What a nanobody needs to hold a GIY-YIG domain-containing protein

The target is a GIY-YIG domain-containing protein from Bdellovibrionota.

Target sequence: MVLKNKKTSWDVYIIVTKSGRFYTGISLDMRRRFLEHKNNRVKKAKFFRSDPPLKIIYSEQYSTRSEALKREYQIKQMSKSEKRLLVGATK

Starting nanobody, the first reference, numbered in order from its first residue: QVQLVESGGGLVQAGGSLRLSCAASGFTISSYNMHWYRQAPGKEREWVAAISASGSRTHYADSVKGRFTISRDNAKNTVYLQMNSLKPEDTAVYYCNVQDNRGDEGIQHYWGQGTQVTVSS

Here is the predicted structure of the unmutated complex.
Amino acid sequence: MVLKNKKTSWDVYIIVTKSGRFYTGISLDMRRRFLEHKNNRVKKAKFFRSDPPLKIIYSEQYSTRSEALKREYQIKQMSKSEKRLLVGATK
Amino acid sequence: QVQLVESGGGLVQAGGSLRLSCAASGFTISSYNMHWYRQAPGKEREWVAAISASGSRTHYADSVKGRFTISRDNAKNTVYLQMNSLKPEDTAVYYCNVQDNRGDEGIQHYWGQGTQVTVSS
Repeated sequence: MVLKNKKTSWDVYIIVTKSGRFYTGISLDMRRRFLEHKNNRVKKAKFFRSDPPLKIIYSEQYSTRSEALKREYQIKQMSKSEKRLLVGATK
Repeated sequence: QVQLVESGGGLVQAGGSLRLSCAASGFTISSYNMHWYRQAPGKEREWVAAISASGSRTHYADSVKGRFTISRDNAKNTVYLQMNSLKPEDTAVYYCNVQDNRGDEGIQHYWGQGTQVTVSS
């Protein structure tokens, strides 16, 4: 493992839903945020209200929110096919 | 143990070319999409390129599109980054990366130690 220390960092993550759609978001704690999307009626993103989250399939870490937001935007501009290349889809 | 080792960096004048290599050990790259990232002094690490497991599909950051080419040789367990028309802005440490997302515990990143590329004007 060559990852750095436990400094506060922003996750940029991709979640796949039960229907196979990809959701991109940012968070200081992507595992906590995933559970909110899955289980918390008030805090979940609207994206998941009719299409539950299944799994986090990709992540990147940035030390600032500004850089995480920039990367999130870049990923959101990708097609689903381009995101599959990024995330290592099995098919 | 999973290990990624980058090589091929160096000092080159603007407009020049370099070819980076990433030799993998401890796993077989043929089942994984592979990535290059870079980190310039004082900046965050940024994604540069990705290549599919078979090598049939590639994707690039806008800043390098048309100048950089990612490729792989699965028989040699190695990924490459051909960098042409280099600019001073390409000066960075370049990292090879793979993510293992097959476990339920989340995502395991593997990074190499990086190889320095310096582009002088």

Every structure and every binding outcome below is computed from models, not measured, so read each one as a prediction.

Q: Asn101 sits in CDR3. Its side chain hydrogen-bonds to the backbone of the target's Ile57 and Val87 and packs against Ile57, while its own backbone bonds to Lys55. What does the replacement Asn101 to Phe do?

A: It is predicted to impair binding, so the starting design stays the reference. The model gives no reliable placement for Phe101, so its new contacts are unknown. One plausible reason is size: Phe is much bulkier than Asn.

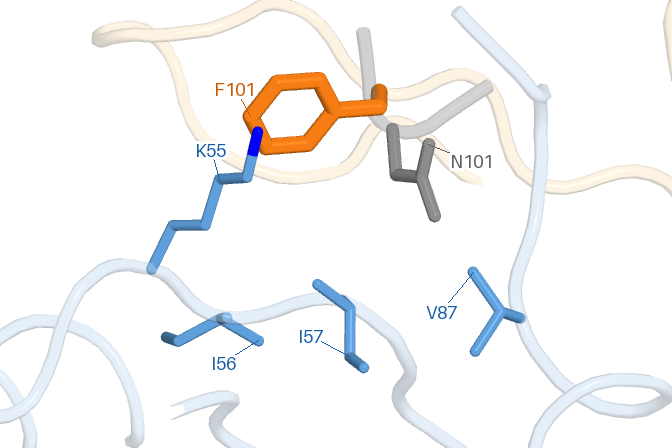
Asn101 to Phe near the target's Lys55, Ile56, Ile57 and Val87, with the old side chain gray, the new one orange and the target's residues blue. The close-ups each come from a single predicted structure, whose polar contacts are dashed; the text goes by what most predictions agree on, which may be fewer bonds.

Q: Asn33, in CDR1, uses its side chain to hydrogen-bond to the backbone of the target's Arg84 and Leu85, and it rests against Gly88. What happens on changing Asn33 to Asp?

A: Predicted affinity falls sharply, and the reference is unchanged. No trustworthy pose comes out for Asp33. Asp is almost the same size as Asn, so the likely problem is the swap of a neutral amide for a negative charge.

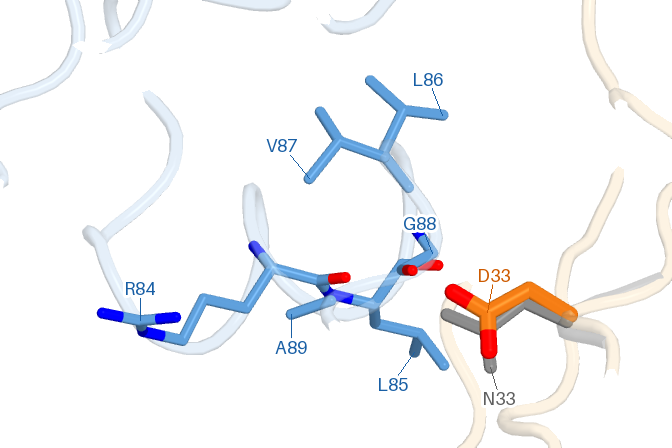
Asn33 to Asp, laid onto the earlier design's pose, near the target's Arg84, Leu85, Leu86, Val87, Gly88 and Ala89.

Q: Glu105 is a CDR3 residue whose backbone hydrogen-bonds to the target's Arg31. Does Glu105 to Tyr matter?

A: Predicted affinity stays about level, and the reference is kept. Tyr105 holds the same bond to Arg31, probably because the backbone makes it, not the side chain. Elsewhere, Tyr32 now packs on the target's Ala89 and Arg57 on Leu85, while His59 leaves Leu85 and Gln99 loses its bond to the backbone of Ser59.

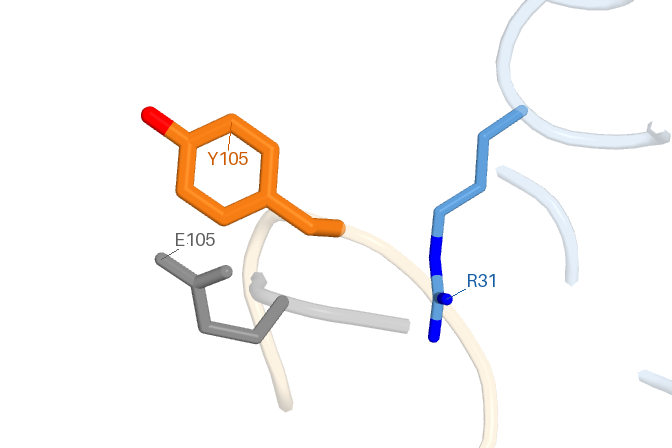
Glu105 to Tyr beside the target's Arg31.

Q: Two CDR3 replacements now come together: Asn101 to Leu and His109 to Ser. In the reference, His109 hydrogen-bonds to the target's Ser59, through both its side chain and its backbone. How does the pair fare?

A: It scores about even with the reference, which stays in place. Leu101 still packs on Ile57 but loses Asn101's hydrogen bonds, and Ser109 makes no lasting contact. Asn33 also loses its bond to the backbone of Leu85, while Arg57 gains packing there. The contacts do not explain why so many losses cost so little, and the pair cannot show what either replacement does alone.

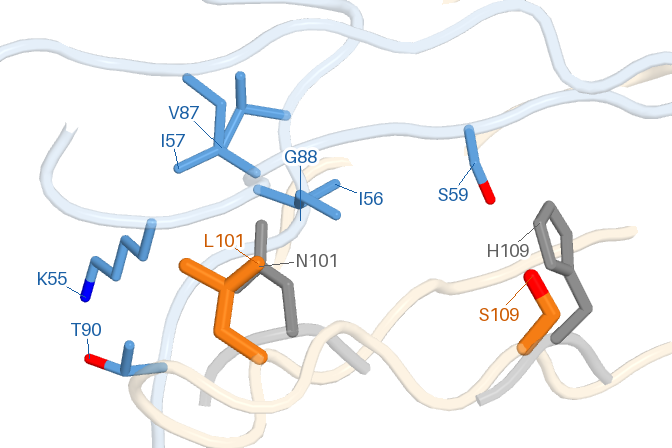
Asn101 to Leu and His109 to Ser near the target's Lys55, Ile56, Ile57, Ser59, Val87, Gly88 and Thr90.

Q: Gly106, in CDR3, has no side chain and only grazes the target's Arg31. What does Gly106 to Phe bring?

A: No clear change in predicted binding, so the reference remains. Phe106 packs on Arg31, and Glu105 now packs on Phe34, but Glu105's backbone loses its bond to Arg31. The new packing may simply be offset by that loss.

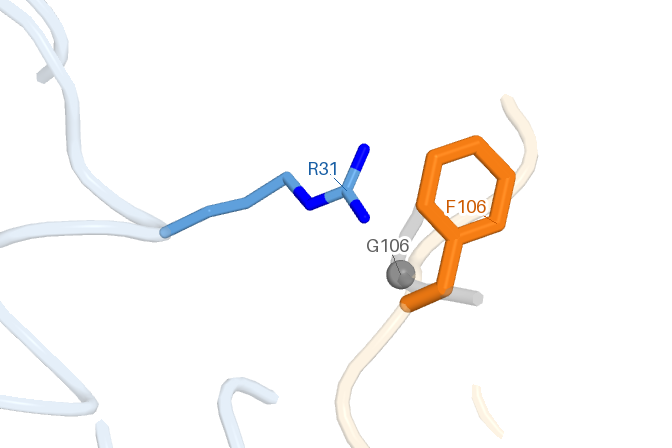
Gly106 to Phe beside the target's Arg31.

Q: Ile107 lies in CDR3 against the target's Ile56, Ile57, Tyr58 and Ser59. What if it is trimmed, Ile107 to Val?

A: The design is expected to bind about as well as before, and it is not carried forward. Val107 keeps Ile56, Ile57 and Tyr58 but lets go of Ser59, and Glu105's backbone loses Arg31. Val is only slightly smaller and equally greasy, which fits so small an effect.

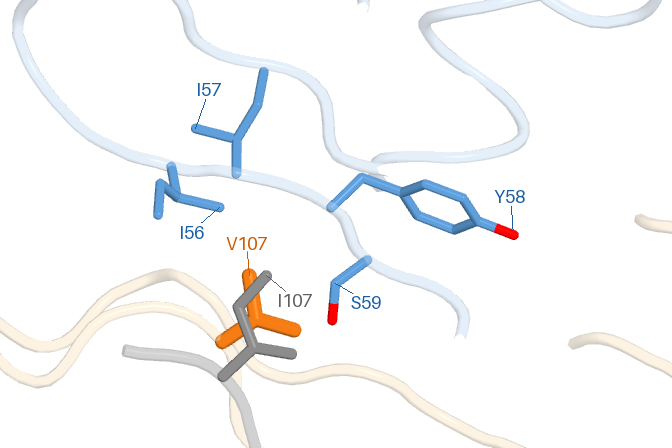
Ile107 to Val near the target's Ile56, Ile57, Tyr58 and Ser59.

Q: Arg57, in CDR2, hydrogen-bonds through its side chain to the target's Ser81, including its backbone. Is Arg57 to Lys a real change?

A: Hardly: predicted affinity is about the same, and the reference stays. Lys57 keeps a bond to Ser81's side chain, loses the one to its backbone, and packs on Leu85, which His59 gives up. Both side chains are long and positively charged, a likely reason the swap is tolerated.

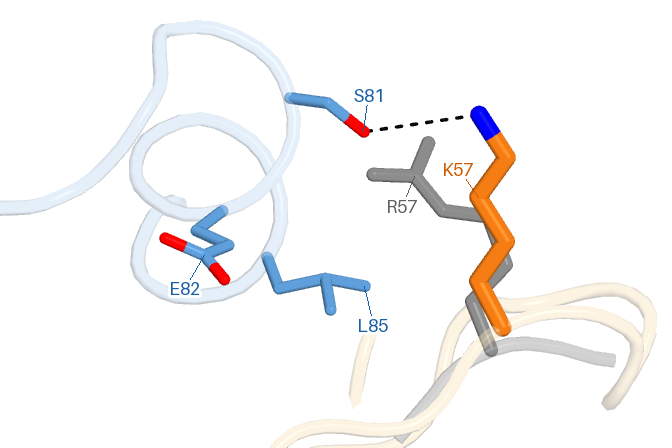
Arg57 to Lys near the target's Ser81, Glu82 and Leu85.

Q: This step combines Ser52 to Leu, in CDR2, with Glu105 to Tyr, in CDR3. Ser52 only grazes the target's Leu85. What does the pair do?

A: It is expected to be a stronger binder, and it becomes the new reference. Leu52 packs on Leu85 and Leu86, a greasy side chain meeting greasy neighbors, which may help. The whole pose shifts: Tyr105 has no lasting contact, Glu44 bonds to Thr8, Tyr37 packs on Gln61, Asn33 trades the backbone of Arg84 for that of Leu86, and His35 loses Leu86. Glu105 to Tyr alone changed little earlier, so the gain seems to need Leu52, though Leu52 was not tried alone.

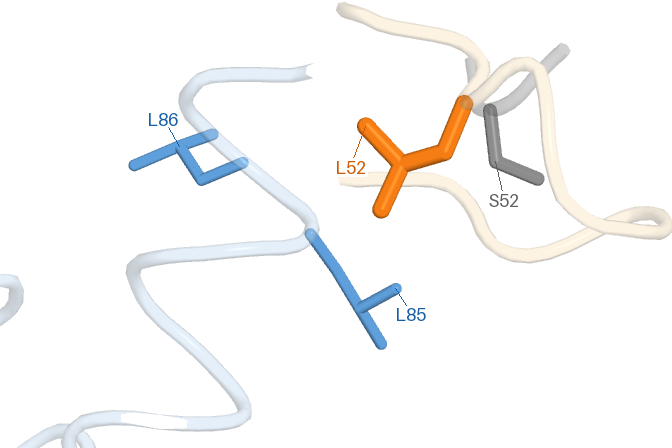
Ser52 to Leu near the target's Leu85 and Leu86, with the old binder laid onto the new pose.

Q: In this new pose Ile107 packs on the target's Met30, Ile56, Ile57 and Tyr58, and its backbone pairs with that of Ile56. Asn101 keeps its earlier contacts. What follows from Asn101 to Gly plus Ile107 to Phe?

A: The pair scores far below the reference, which is kept. Neither new residue is placed reliably. Gly101 has no side chain to bond or pack with, and Phe107 is much larger than Ile; either could be to blame, and the pair cannot separate them.

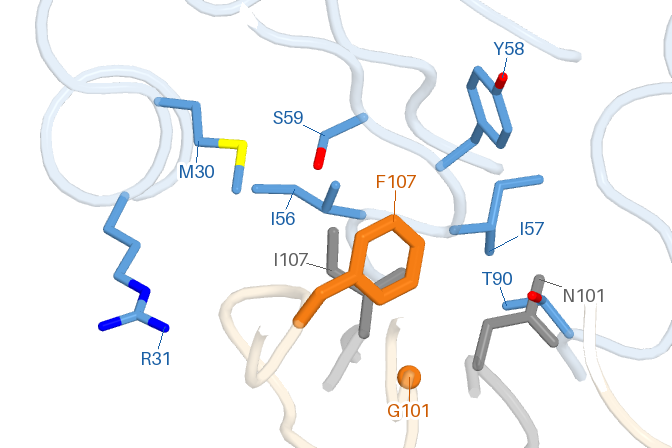
Asn101 to Gly and Ile107 to Phe near the target's Met30, Arg31, Ile56, Ile57, Tyr58, Ser59 and Thr90.

Q: Ile107 to Phe returns, now with Arg57 to Tyr. Arg57 currently only brushes the target's Glu82 and Leu85. Does this partner suit it better?

A: Predicted affinity is again far lower, and the reference holds. Tyr57 does pack on Leu85. Phe107, however, loses Ile57, Tyr58 and the backbone pairing with Ile56, keeping Met30 and Ile56 and adding Ser59; Gln99 also leaves Tyr58. Phe's bulk may disturb this strand contact, but the two replacements are not separated.

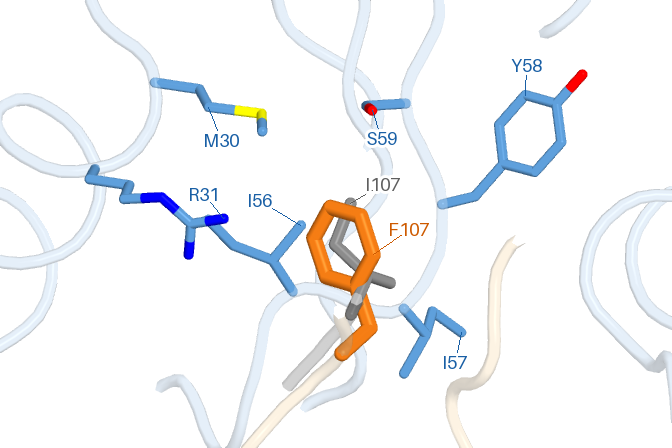
Ile107 to Phe near the target's Met30, Arg31, Ile56, Ile57, Tyr58 and Ser59.

Q: Ile107 to Val made little difference in the starting design. What does it do in the present one?

A: This time it is predicted to improve binding, and it joins the reference. Val107 keeps its backbone pairing with the target's Ile56 and its packing on Ile56 and Ile57. It gives up Met30 and Tyr58, while its backbone gains a bond to Arg31. The slimmer side chain may let the loop settle closer, though the contacts alone do not prove it.

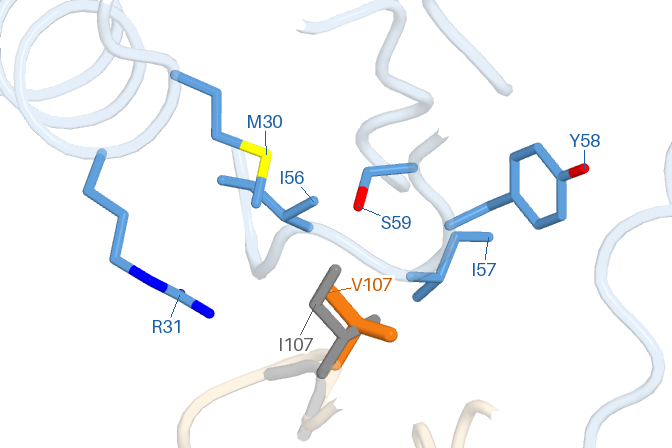
Ile107 to Val near the target's Met30, Arg31, Ile56, Ile57, Tyr58 and Ser59.

Q: Asn101 still bonds to the target's Lys55, Ile57 and Val87. Is Asn101 to Phe any more welcome here than in the starting design?

A: No, it is expected to be a much weaker binder, and the reference stands. Phe101 again has no dependable position in the model. Its bulk remains the likeliest objection.

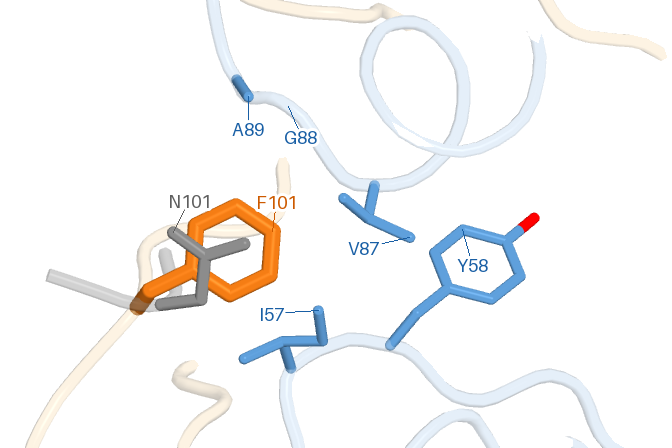
Asn101 to Phe near the target's Ile57, Tyr58, Val87, Gly88 and Ala89.

Q: Gly106 now lies at the edge of the target's Lys55 and Ile56. What does a long, charged side chain do there, with Gly106 to Lys?

A: Predicted affinity drops steeply, so the replacement is left behind. Lys106 comes close to Arg31, and Gly103's backbone loses its bond to Lys55. Positive charges repel, which probably contributes.

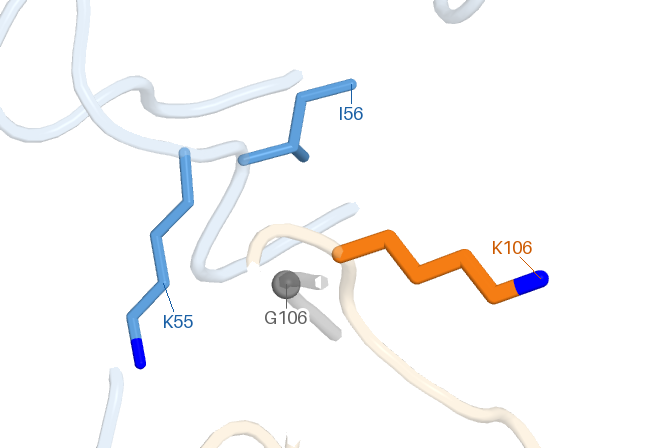
Gly106 to Lys near the target's Lys55 and Ile56.

Q: Val107 packs on the target's Ile56 and Ile57, and its backbone bonds to Arg31 and Ile56. What if the side chain goes altogether, Val107 to Gly?

A: Binding is predicted to be greatly impaired, and Val107 stays in the reference. The model cannot place Gly107 with confidence. Gly offers no greasy surface to the isoleucines and makes a loop more flexible, so either may be the cause.

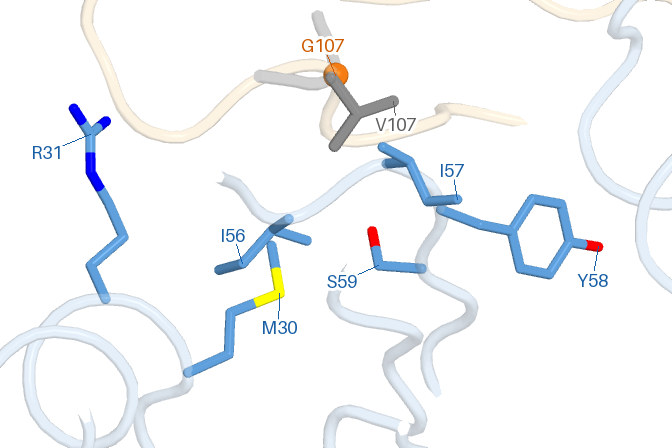
Val107 to Gly near the target's Met30, Arg31, Ile56, Ile57, Tyr58 and Ser59.

Q: Asn101 to Arg puts a long, positive side chain at the same CDR3 position. Can it replace the contacts Asn101 makes?

A: It scores far below the reference, which does not change. Arg101 still packs on the target's Ile57 but loses the bonds to Lys55, Ile57 and Val87. Tyr105 gains Arg31 and Phe34, yet Gly103 loses Lys55 and Val107 loses its pairing with Ile56. Arg is much larger than Asn, and may push the loop out of place.

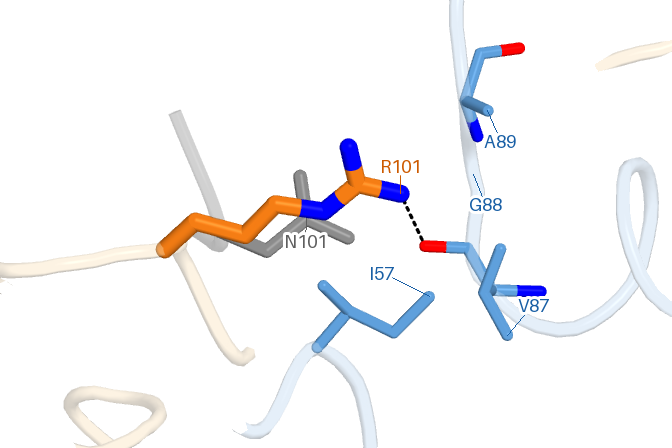
Asn101 to Arg near the target's Ile57, Val87, Gly88 and Ala89.

Q: Gly106 to Phe was neutral in the starting design. What does it do beside Tyr105 and Val107?

A: Predicted affinity rises, and Phe106 enters the reference. It packs on the target's Arg31, Phe34 and Ile56, where Gly106 made only slight contact. Tyr105 also packs on Phe34 and pairs its backbone with Ile56, and Val107 reaches Tyr58. A large aromatic side chain plausibly covers this greasy patch well.

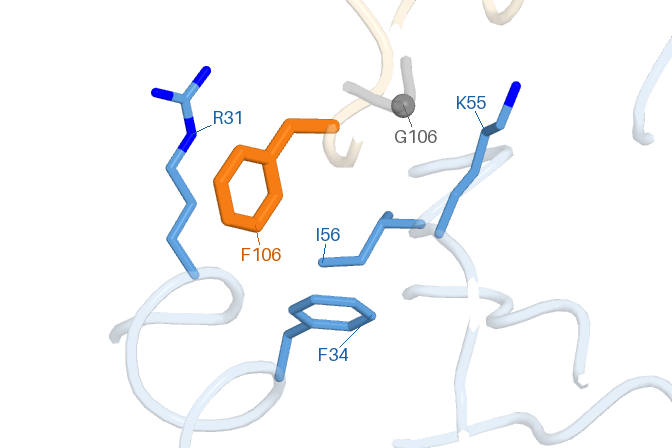
Gly106 to Phe near the target's Arg31, Phe34, Lys55 and Ile56.

Q: The next pair is Leu52 to Val, in CDR2, and Arg102 to Tyr, in CDR3. Leu52 packs on the target's Leu85 and Leu86, Arg102 on Thr90 and Lys91. What is the result?

A: The pair is predicted to be a far weaker binder, and the reference is retained. Val52 keeps Leu85 but loses Leu86, which His59 picks up; Tyr102 keeps Lys91 but loses Thr90. Both new side chains reach less of the target, a possible reason, but the blame cannot be divided.

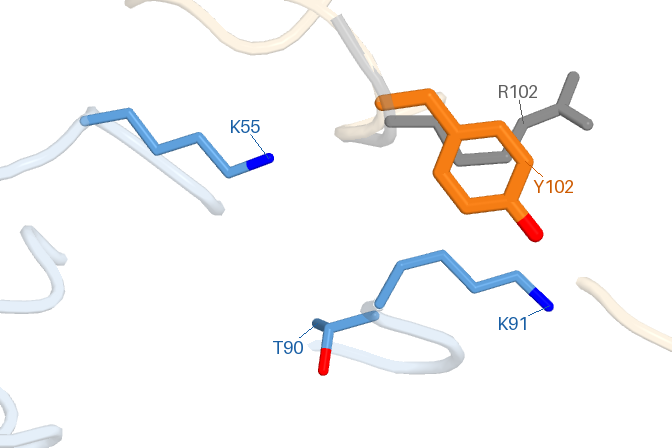
Arg102 to Tyr near the target's Lys55, Thr90 and Lys91.

The best design overall is therefore the one carrying Ser52 to Leu, Glu105 to Tyr, Gly106 to Phe and Ile107 to Val. It is predicted to bind far more strongly than the starting nanobody, with moderate confidence in its modeled interface.

Final nanobody sequence: QVQLVESGGGLVQAGGSLRLSCAASGFTISSYNMHWYRQAPGKEREWVAAILASGSRTHYADSVKGRFTISRDNAKNTVYLQMNSLKPEDTAVYYCNVQDNRGDYFVQHYWGQGTQVTVSS

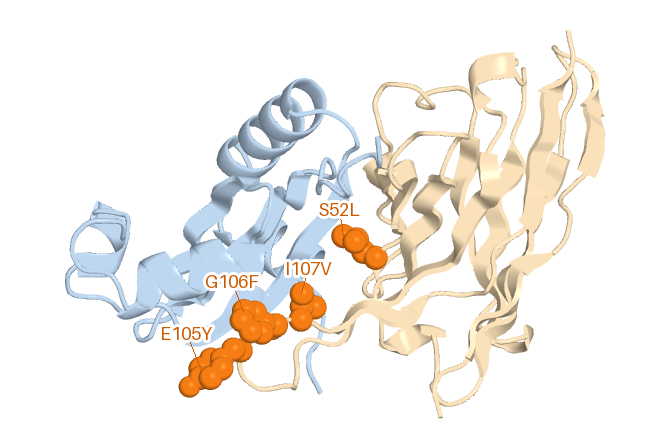
The whole final complex, with the target pale blue, the binder pale orange and the side chains that differ from the start shown as orange spheres.

What does this target want from a binder? The predictions favor a CDR3 that lies along the target's Ile56 to Tyr58 strand and reaches Arg31 and Phe34. Position 107 favors a compact, greasy side chain: Val does best in the later pose, Gly fares badly, and Phe appears only in failing pairs. Position 106 favors Phe once the pose has shifted, and Lys near Arg31 is best avoided. Tyr at 105 is neutral alone but is part of the best design.

At position 101, keep Asn. Phe and Arg are both predicted to hurt, and Gly falls within a failing pair; Leu was tolerated, but only alongside another change in the starting pose. At position 33, keep the neutral amide of Asn and avoid the charge of Asp. Position 52 favors Leu against Leu85 and Leu86, though its gain came with Tyr105 and its loss with a change at 102. Position 57 accepts Lys for Arg. The widest lesson is that context counts: Val107 and Phe106 did little in the first pose and helped in the later one, so a neutral replacement deserves another try once the pose has moved.